Designing a nanobody against a heavy metal transporter

How can a protein grip a surface made of a helix lying beside a β-strand? The helix offers mostly small side chains, with little to enclose, while a strand edge presents backbone groups that accept a partner only at the right distance and angle. This is the problem posed by the target, a heavy metal transporter from Actinomycetaceae, of which the sequence here may be a single domain.

Target sequence: MALDRTVELYVDGMTCSHCVASVTEELKEVEGVSNVEVILKANKTSLITVHTQTGVDDDALKDAISEAGYTLTEIKRDF

Starting nanobody (VHH), 113 residues: QVQLQESGGGLVQPGGSLRLSCAASGTDLKYNNVGWYRQAPGKERELVASIFSNDTLVYAESVEGRFTISRDNVKNTLYLQMNSLKPEDTAMYYCRDDDYESWGQGTQVTVSS

Structure prediction before any mutation:
Amino acid sequence: MALDRTVELYVDGMTCSHCVASVTEELKEVEGVSNVEVILKANKTSLITVHTQTGVDDDALKDAISEAGYTLTEIKRDF
Amino acid sequence: QVQLQESGGGLVQPGGSLRLSCAASGTDLKYNNVGWYRQAPGKERELVASIFSNDTLVYAESVEGRFTISRDNVKNTLYLQMNSLKPEDTAMYYCRDDDYESWGQGTQVTVSS
Repeated sequence: MALDRTVELYVDGMTCSHCVASVTEELKEVEGVSNVEVILKANKTSLITVHTQTGVDDDALKDAISEAGYTLTEIKRDF
Repeated sequence: QVQLQESGGGLVQPGGSLRLSCAASGTDLKYNNVGWYRQAPGKERELVASIFSNDTLVYAESVEGRFTISRDNVKNTLYLQMNSLKPEDTAMYYCRDDDYESWGQGTQVTVSS
């Protein structure tokens, strides 16, 4: 992988691995997403790191979180 | 019948490392969401790390950056590499297959000077 770019998503409402599975299933369907990593903070704001080589659309990420039934509170990029 | 067998626990000094293994039979781990949980005396069992069938990695905040979960699909074995161990990591560690709701018998990790 020549480039490994990341987008950090801050997500409220995830409490367990089942909740995370639903969110990540939606995220993996977004064009450009190569992998997803989650730091789970139950009953708080969790961190989802999306890896991409080609980039991902912010609105697509927001829609994926919303489809899974959770709230995206912040997106951070380092590219 | 799904069976999960943990191994690799032991006594280690703070700052040390251990690698836990969970050998599975009766299911292919690559198709399931699987993970490691731990329970310290007097506390509830808590998620440590999971790897999903879609290769998503999940970590508890308390172990982020120190533990690494991985799966060997040929050996049908789940691993947990534990680095920079702290006394707070002392617990019984359990392998779980979330799809079958199956638990291993556990392996003890003790971090003590």

Residues are numbered sequentially along each chain, not by an antibody scheme. Nothing here is measured: the structures are computed, and the effect of each replacement is inferred from how a model rates the interface.

In the starting complex, the nanobody's CDR2 makes most of the contacts. Its Phe52 rests on Ser17, Val20 and Ala21 of the target helix, and its Asn54 reaches target Lys28. Binder residues 57 to 59 run along the target strand, forming backbone hydrogen bonds with Val38 and Leu40. Framework Glu61 forms a salt bridge with target Lys41, and Asp98 in CDR3 hydrogen-bonds to target Ser17. Each mutant is made from, and compared with, the parent sequence, meaning the best design so far. Replacements are always in the binder.

What happens when S53K puts a long, positively charged side chain into CDR2?

Prediction: The mutant is predicted to bind better, and it becomes the parent sequence. Neither Ser53 nor Lys53 keeps a steady contact with the target, so the contacts do not explain the gain. An effect on loop shape or overall charge is possible.

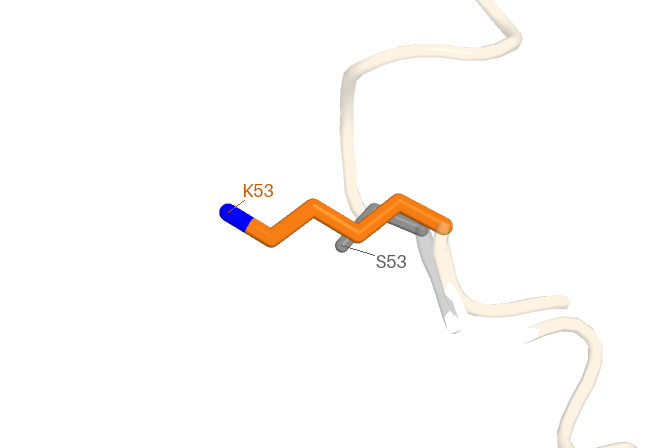
S53K, with no target residue near enough to draw; in the close-ups the old side chain is gray, the new one orange and target residues blue. Each close-up shows one of several predicted models, with close polar atoms joined by dashes; only those that persist from model to model count as bonds in the text.

How does T56W, a large aromatic in place of a small CDR2 residue, affect the design?

Prediction: It is a far poorer predicted binder, and the parent sequence stays. Thr56 sits against target Thr24 and Val36, where helix and strand meet. With tryptophan there, the model cannot place the nanobody reliably. The likely reason is that the indole ring is too large for this gap.

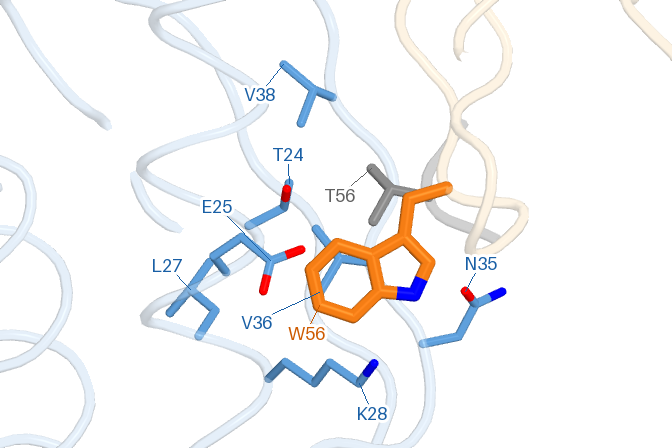
T56W, with target residues including Thr24, Lys28, Asn35 and Val36.

What follows from S50V/L57N, which makes one CDR2 position more hydrophobic and another more polar?

Prediction: This pair is predicted to bind much worse and is dropped. Ser50 only grazes target Ser17, and Val50 has no lasting contact. Leu57 lies against target Glu37 and makes backbone hydrogen bonds with Val36 and Val38, of which Asn57 keeps only the link to Val38. Binder Glu61 also loses its backbone bond to target Leu40, although Phe52 gains contact with target Ser17 and Asn54 a hydrogen bond to target Thr24. The strand pairing seems to fray at its ends, perhaps because asparagine is a poor strand former, but either replacement could be responsible.

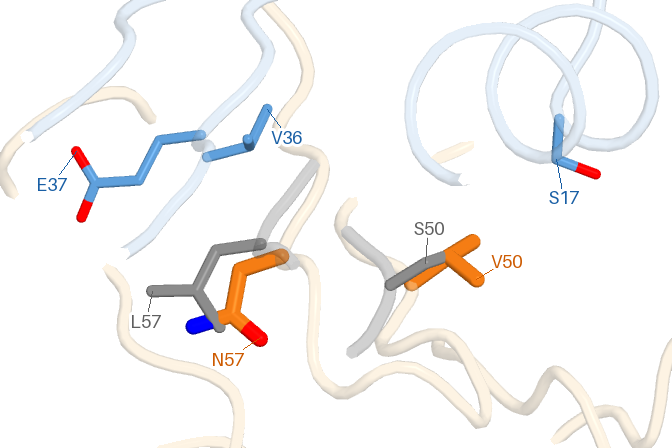
S50V/L57N, with target Ser17, Val36 and Glu37.

What is the effect of F52G, which removes a CDR2 side chain altogether?

Prediction: The mutant is predicted to bind far worse, so Phe52 stays. Its ring covers target Val20 and Ala21, and without it no trustworthy complex emerges. Small helix residues leave a shallow hydrophobic surface that a flat ring can shield from water, something glycine cannot do.

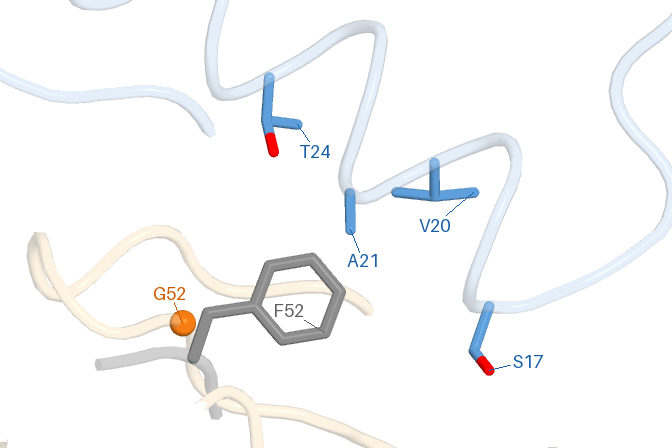
F52G, with target Ser17, Val20, Ala21 and Thr24.

How does the design respond to D98G in CDR3?

Prediction: It is predicted to bind worse, and the replacement is set aside. The Asp98 carboxylate accepts a hydrogen bond from target Ser17, while Gly98 makes no regular contact. Losing that bond may account for the decline in this parent, though glycine could also loosen the loop.

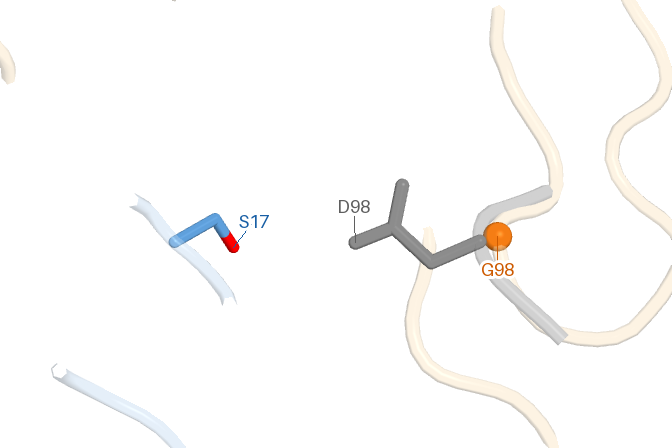
D98G, with target Ser17.

What does T56G do, leaving this CDR2 position with no side chain?

Prediction: The result is a better predicted binder and the new parent sequence. Where Thr56 pressed on target Thr24 and Val36, Gly56 only brushes Asn35 and Val36. Other binder residues pick up contacts with the helix: Leu47 meets Ser17, Ser50 hydrogen-bonds to it, and Phe52 extends to Thr24. Binder Asp98 loses its bond to target Ser17, so that bond is evidently dispensable in this arrangement. Together with the tryptophan result, this suggests that bulk at 56 holds the loop away from the target.

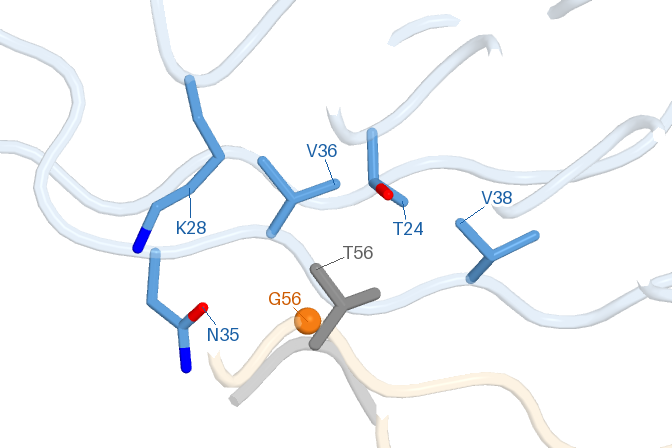
T56G, with target Thr24, Lys28, Asn35, Val36 and Val38.

What comes of L57Y/Y59A, which adds a ring at one CDR2 position and removes one from another?

Prediction: The mutant is predicted to bind worse than the parent sequence and is not kept. Both positions retain their backbone hydrogen bonds to the target strand. Tyr57 still lies on target Glu37 and adds a hydrogen bond to it, but Ala59 is too short to cover target Ile39 as Tyr59 did. That lost hydrophobic contact is a plausible cause, although the replacements are not tested separately.

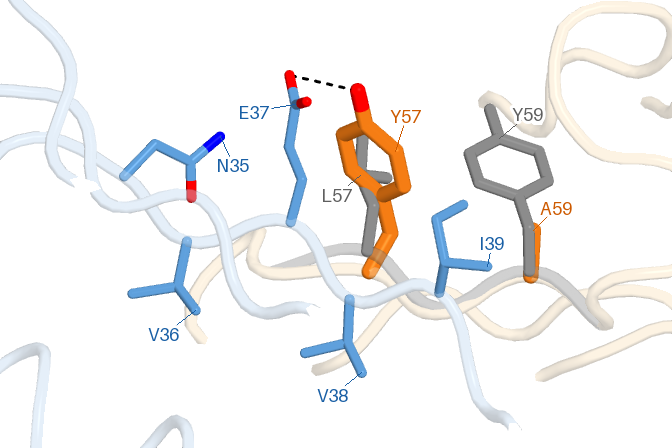
L57Y/Y59A, with the target strand from Asn35 to Ile39.

How does D28A, which removes a negative charge from CDR1, compare?

Prediction: Predicted binding is about the same, and the parent sequence is retained. Neither Asp28 nor Ala28 engages the target steadily, which fits a position that contributes little to this interface.

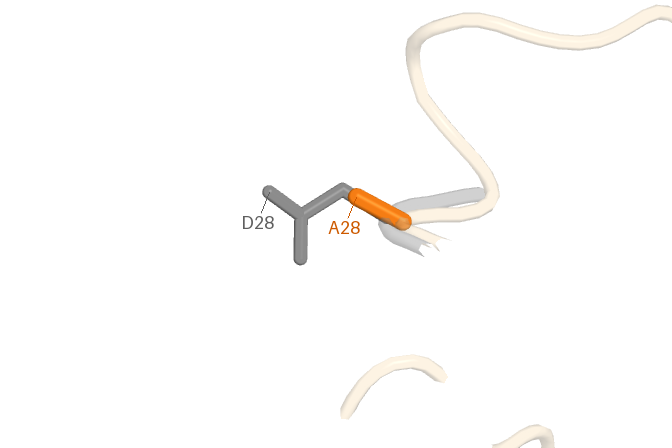
D28A, with no target residue close enough to appear.

What happens when V58Y enlarges a hydrophobic residue in CDR2?

Prediction: The mutant is a much poorer predicted binder, so Val58 remains. The valine fits against target Val20 on the helix and Val38 on the strand, and tyrosine leaves the model without a dependable binding arrangement. A compact, β-branched side chain probably suits this space, whereas a long ring would push the paired strands apart.

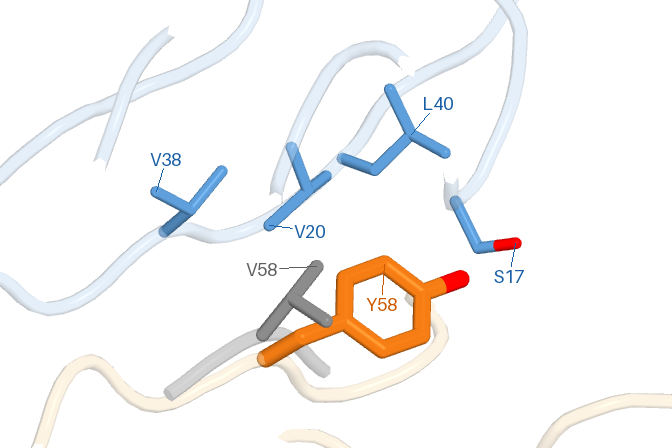
V58Y, with target Ser17, Val20, Val38 and Leu40.

How does Y31H/Y59F fare, replacing a tyrosine in each of CDR1 and CDR2?

Prediction: It is predicted to bind better, and both replacements enter the parent sequence. Binder position 31 has no steady target contact before or after. Phe59 does what Tyr59 did, covering target Ile39 while its backbone bonds to Val38 and Leu40, so the hydroxyl appears unnecessary. Binder Ser50 loses its hydrogen bond to target Ser17. These contacts do not account for the improvement, and neither replacement can be given the credit alone.

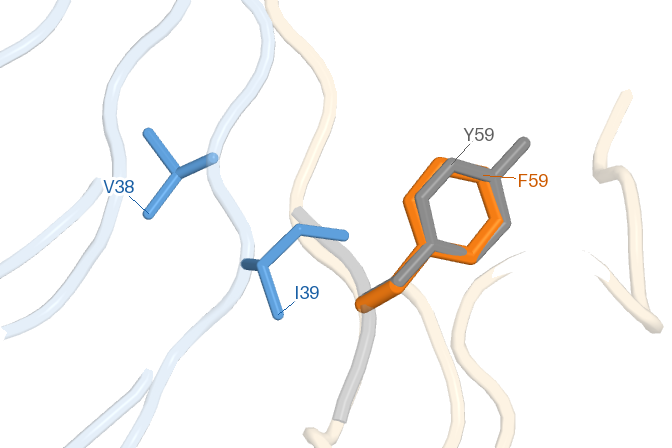
The Y59F replacement, with target Val38 and Ile39.

What is the result of F52L, an aliphatic side chain in place of an aromatic one?

Prediction: The mutant is predicted to bind far worse and is discarded. Phe52 spans target Val20, Ala21 and Thr24, but Leu52 reaches only Ala21 and Thr24. Binder Leu47 also comes away from target Ser17. Taken with F52G, this suggests that the helix calls for the breadth of a ring and that hydrophobicity alone is not enough.

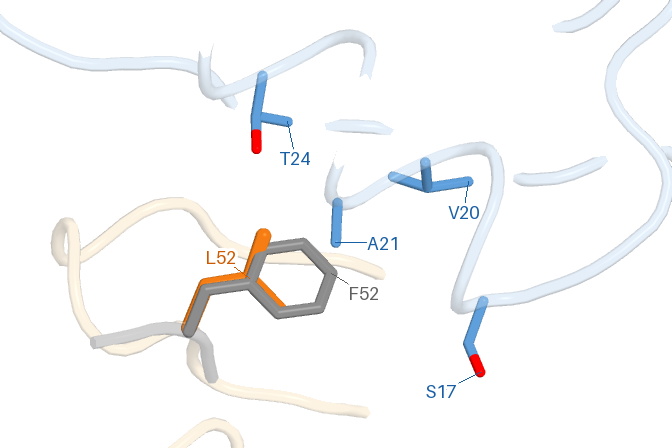
F52L, with target Ser17, Val20, Ala21 and Thr24.

And what if that replacement is combined with a small polar residue at 59, as F52L/F59T?

Prediction: This too is a far poorer predicted binder than the parent sequence, which stays. Leu52 again misses target Val20, and Thr59 keeps the backbone pairing but leaves target Ile39. Binder Tyr37 and Asp98 gain hydrogen bonds to target Ser17, and Glu61 moves onto target Ile39. Meanwhile the binder loses the backbone bond from Asp55 to target Asn35, the contact of Leu57 with target Glu37, and the salt bridge from Glu61 to target Lys44. Since F52L causes a large drop by itself, the share of F59T is unclear.

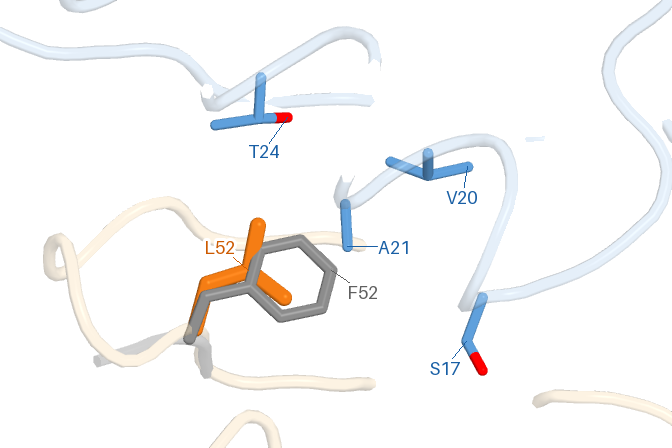
The F52L replacement in F52L/F59T, with target Ser17, Val20, Ala21 and Thr24.

What does S50Y do, placing a ring at the start of CDR2?

Prediction: The mutant is predicted to bind worse, and Ser50 is kept. The serine makes only glancing contact with target Ser17, and tyrosine establishes no steady contact in its place. So little changes that the contacts leave the cause open. A small residue may simply fit better, which would also agree with the mutant carrying S50V.

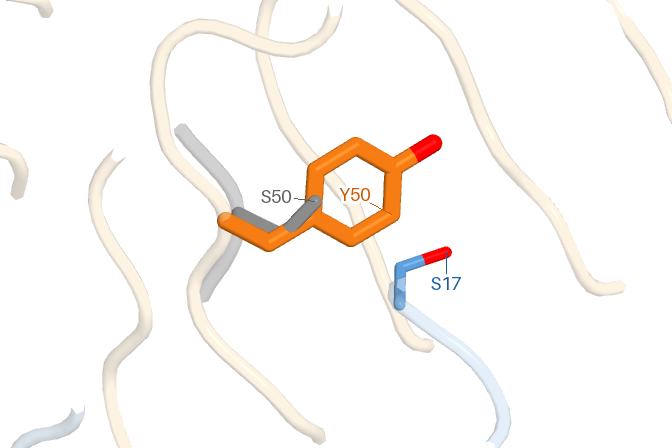
S50Y, with target Ser17.

How does L57I, an exchange between isomers, turn out?

Prediction: It is predicted to bind about as well as the parent sequence, which keeps its leucine. Ile57 gives up the side-chain contact with target Glu37 but preserves the backbone hydrogen bonds to Val36 and Val38. The backbone therefore seems to matter more here than contact with the glutamate.

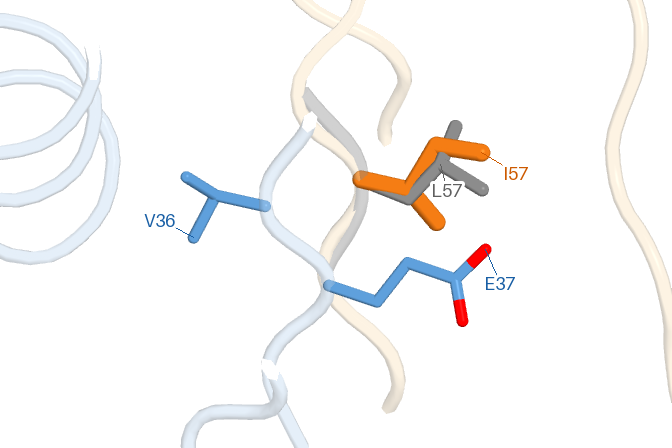
L57I, with target Val36 and Glu37.

What happens when G56L gives this position a medium-sized hydrophobic side chain?

Prediction: The mutant is predicted to bind much worse, so glycine stays. Gly56 just skims target Asn35 and Val36, and with leucine the model finds no convincing way to dock the nanobody. Glycine is favored over threonine, and both leucine and tryptophan are strongly disfavored. Lack of room is the simplest explanation, though the loop may also benefit from backbone angles that glycine adopts easily.

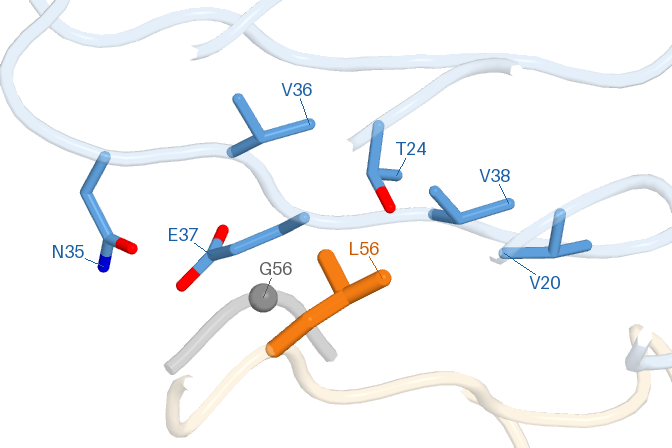
G56L, with target Val20, Thr24 and Asn35 to Val38.

What is the combined effect of N54G/L57Y in CDR2?

Prediction: The pair makes a far poorer predicted binder and is not carried forward. Asn54 hydrogen-bonds to target Thr24 and lies against Lys28, while Gly54 retains only the backbone bond to Lys28. Tyr57 makes the same contacts as Leu57, and binder Gly56 gains a backbone bond to target Asn35. The lost asparagine contacts are the more visible cause, but Tyr57 also appears in the poorer L57Y/Y59A mutant and may contribute.

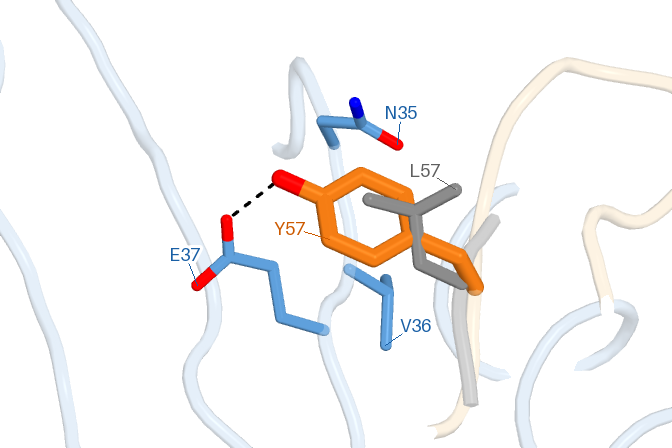
The L57Y replacement, with target Asn35, Val36 and Glu37.

How does D55Y, an aromatic in place of a CDR2 acid, affect the design?

Prediction: It is predicted to bind far worse, and the parent sequence stands. Asp55 makes a backbone hydrogen bond to target Asn35, whereas Tyr55 has only slight contact with Lys28 and Asn35. Binder Asn54 also loses its bond to target Thr24, and Leu47 leaves target Ser17. Aspartate often stabilizes tight turns, so these scattered losses may reflect a change in the shape of the loop.

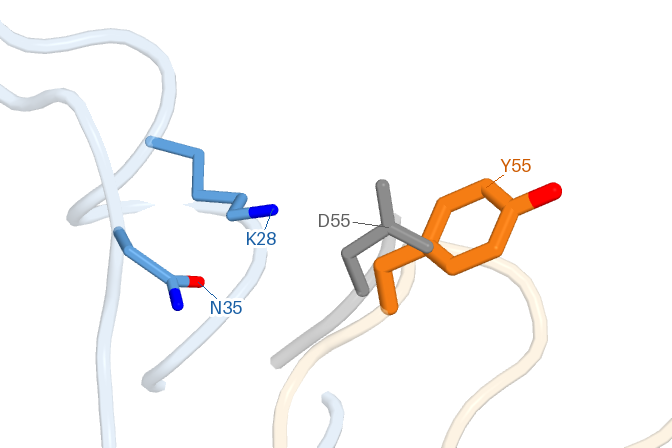
D55Y, with target Lys28 and Asn35.

The best design overall is Y31H/S53K/T56G/Y59F. It is predicted to bind far better than the starting nanobody, and its interface is modelled with confidence.

Final sequence: QVQLQESGGGLVQPGGSLRLSCAASGTDLKHNNVGWYRQAPGKERELVASIFKNDGLVFAESVEGRFTISRDNVKNTLYLQMNSLKPEDTAMYYCRDDDYESWGQGTQVTVSS

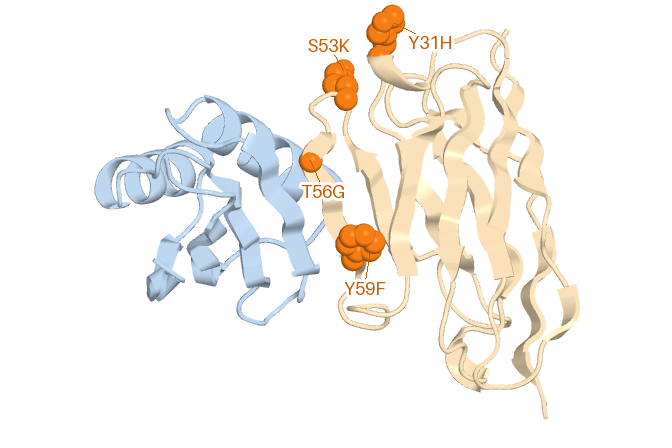
The final complex, with the target in pale blue, the binder in pale orange and side chains that differ from the start as orange spheres.

What, then, does this target want? The predictions favor a CDR2 that pairs with its strand edge and covers the neighboring helix. Binder residues 57 and 59 supply backbone hydrogen bonds to target Val36, Val38 and Leu40, with framework Glu61 extending the pairing and forming a salt bridge to target Lys44. Leucine or isoleucine suits position 57, a compact valine at 58 fits against target Val20 and Val38, and an aromatic ring at 59 covers target Ile39 alongside framework Glu64.

On the helix, the predictions favor phenylalanine at binder position 52, spread over target Val20, Ala21 and Thr24. The turn that follows does best with Asn54 facing target Thr24 and Lys28, Asp55 beside target Asn35, and glycine at 56. Lysine at 53 is also favored, though no contact explains why. The changes to avoid are shrinking the ring at 52, adding bulk at 50, 55, 56 or 58, and counting on new hydrogen bonds to make up for lost hydrophobic cover.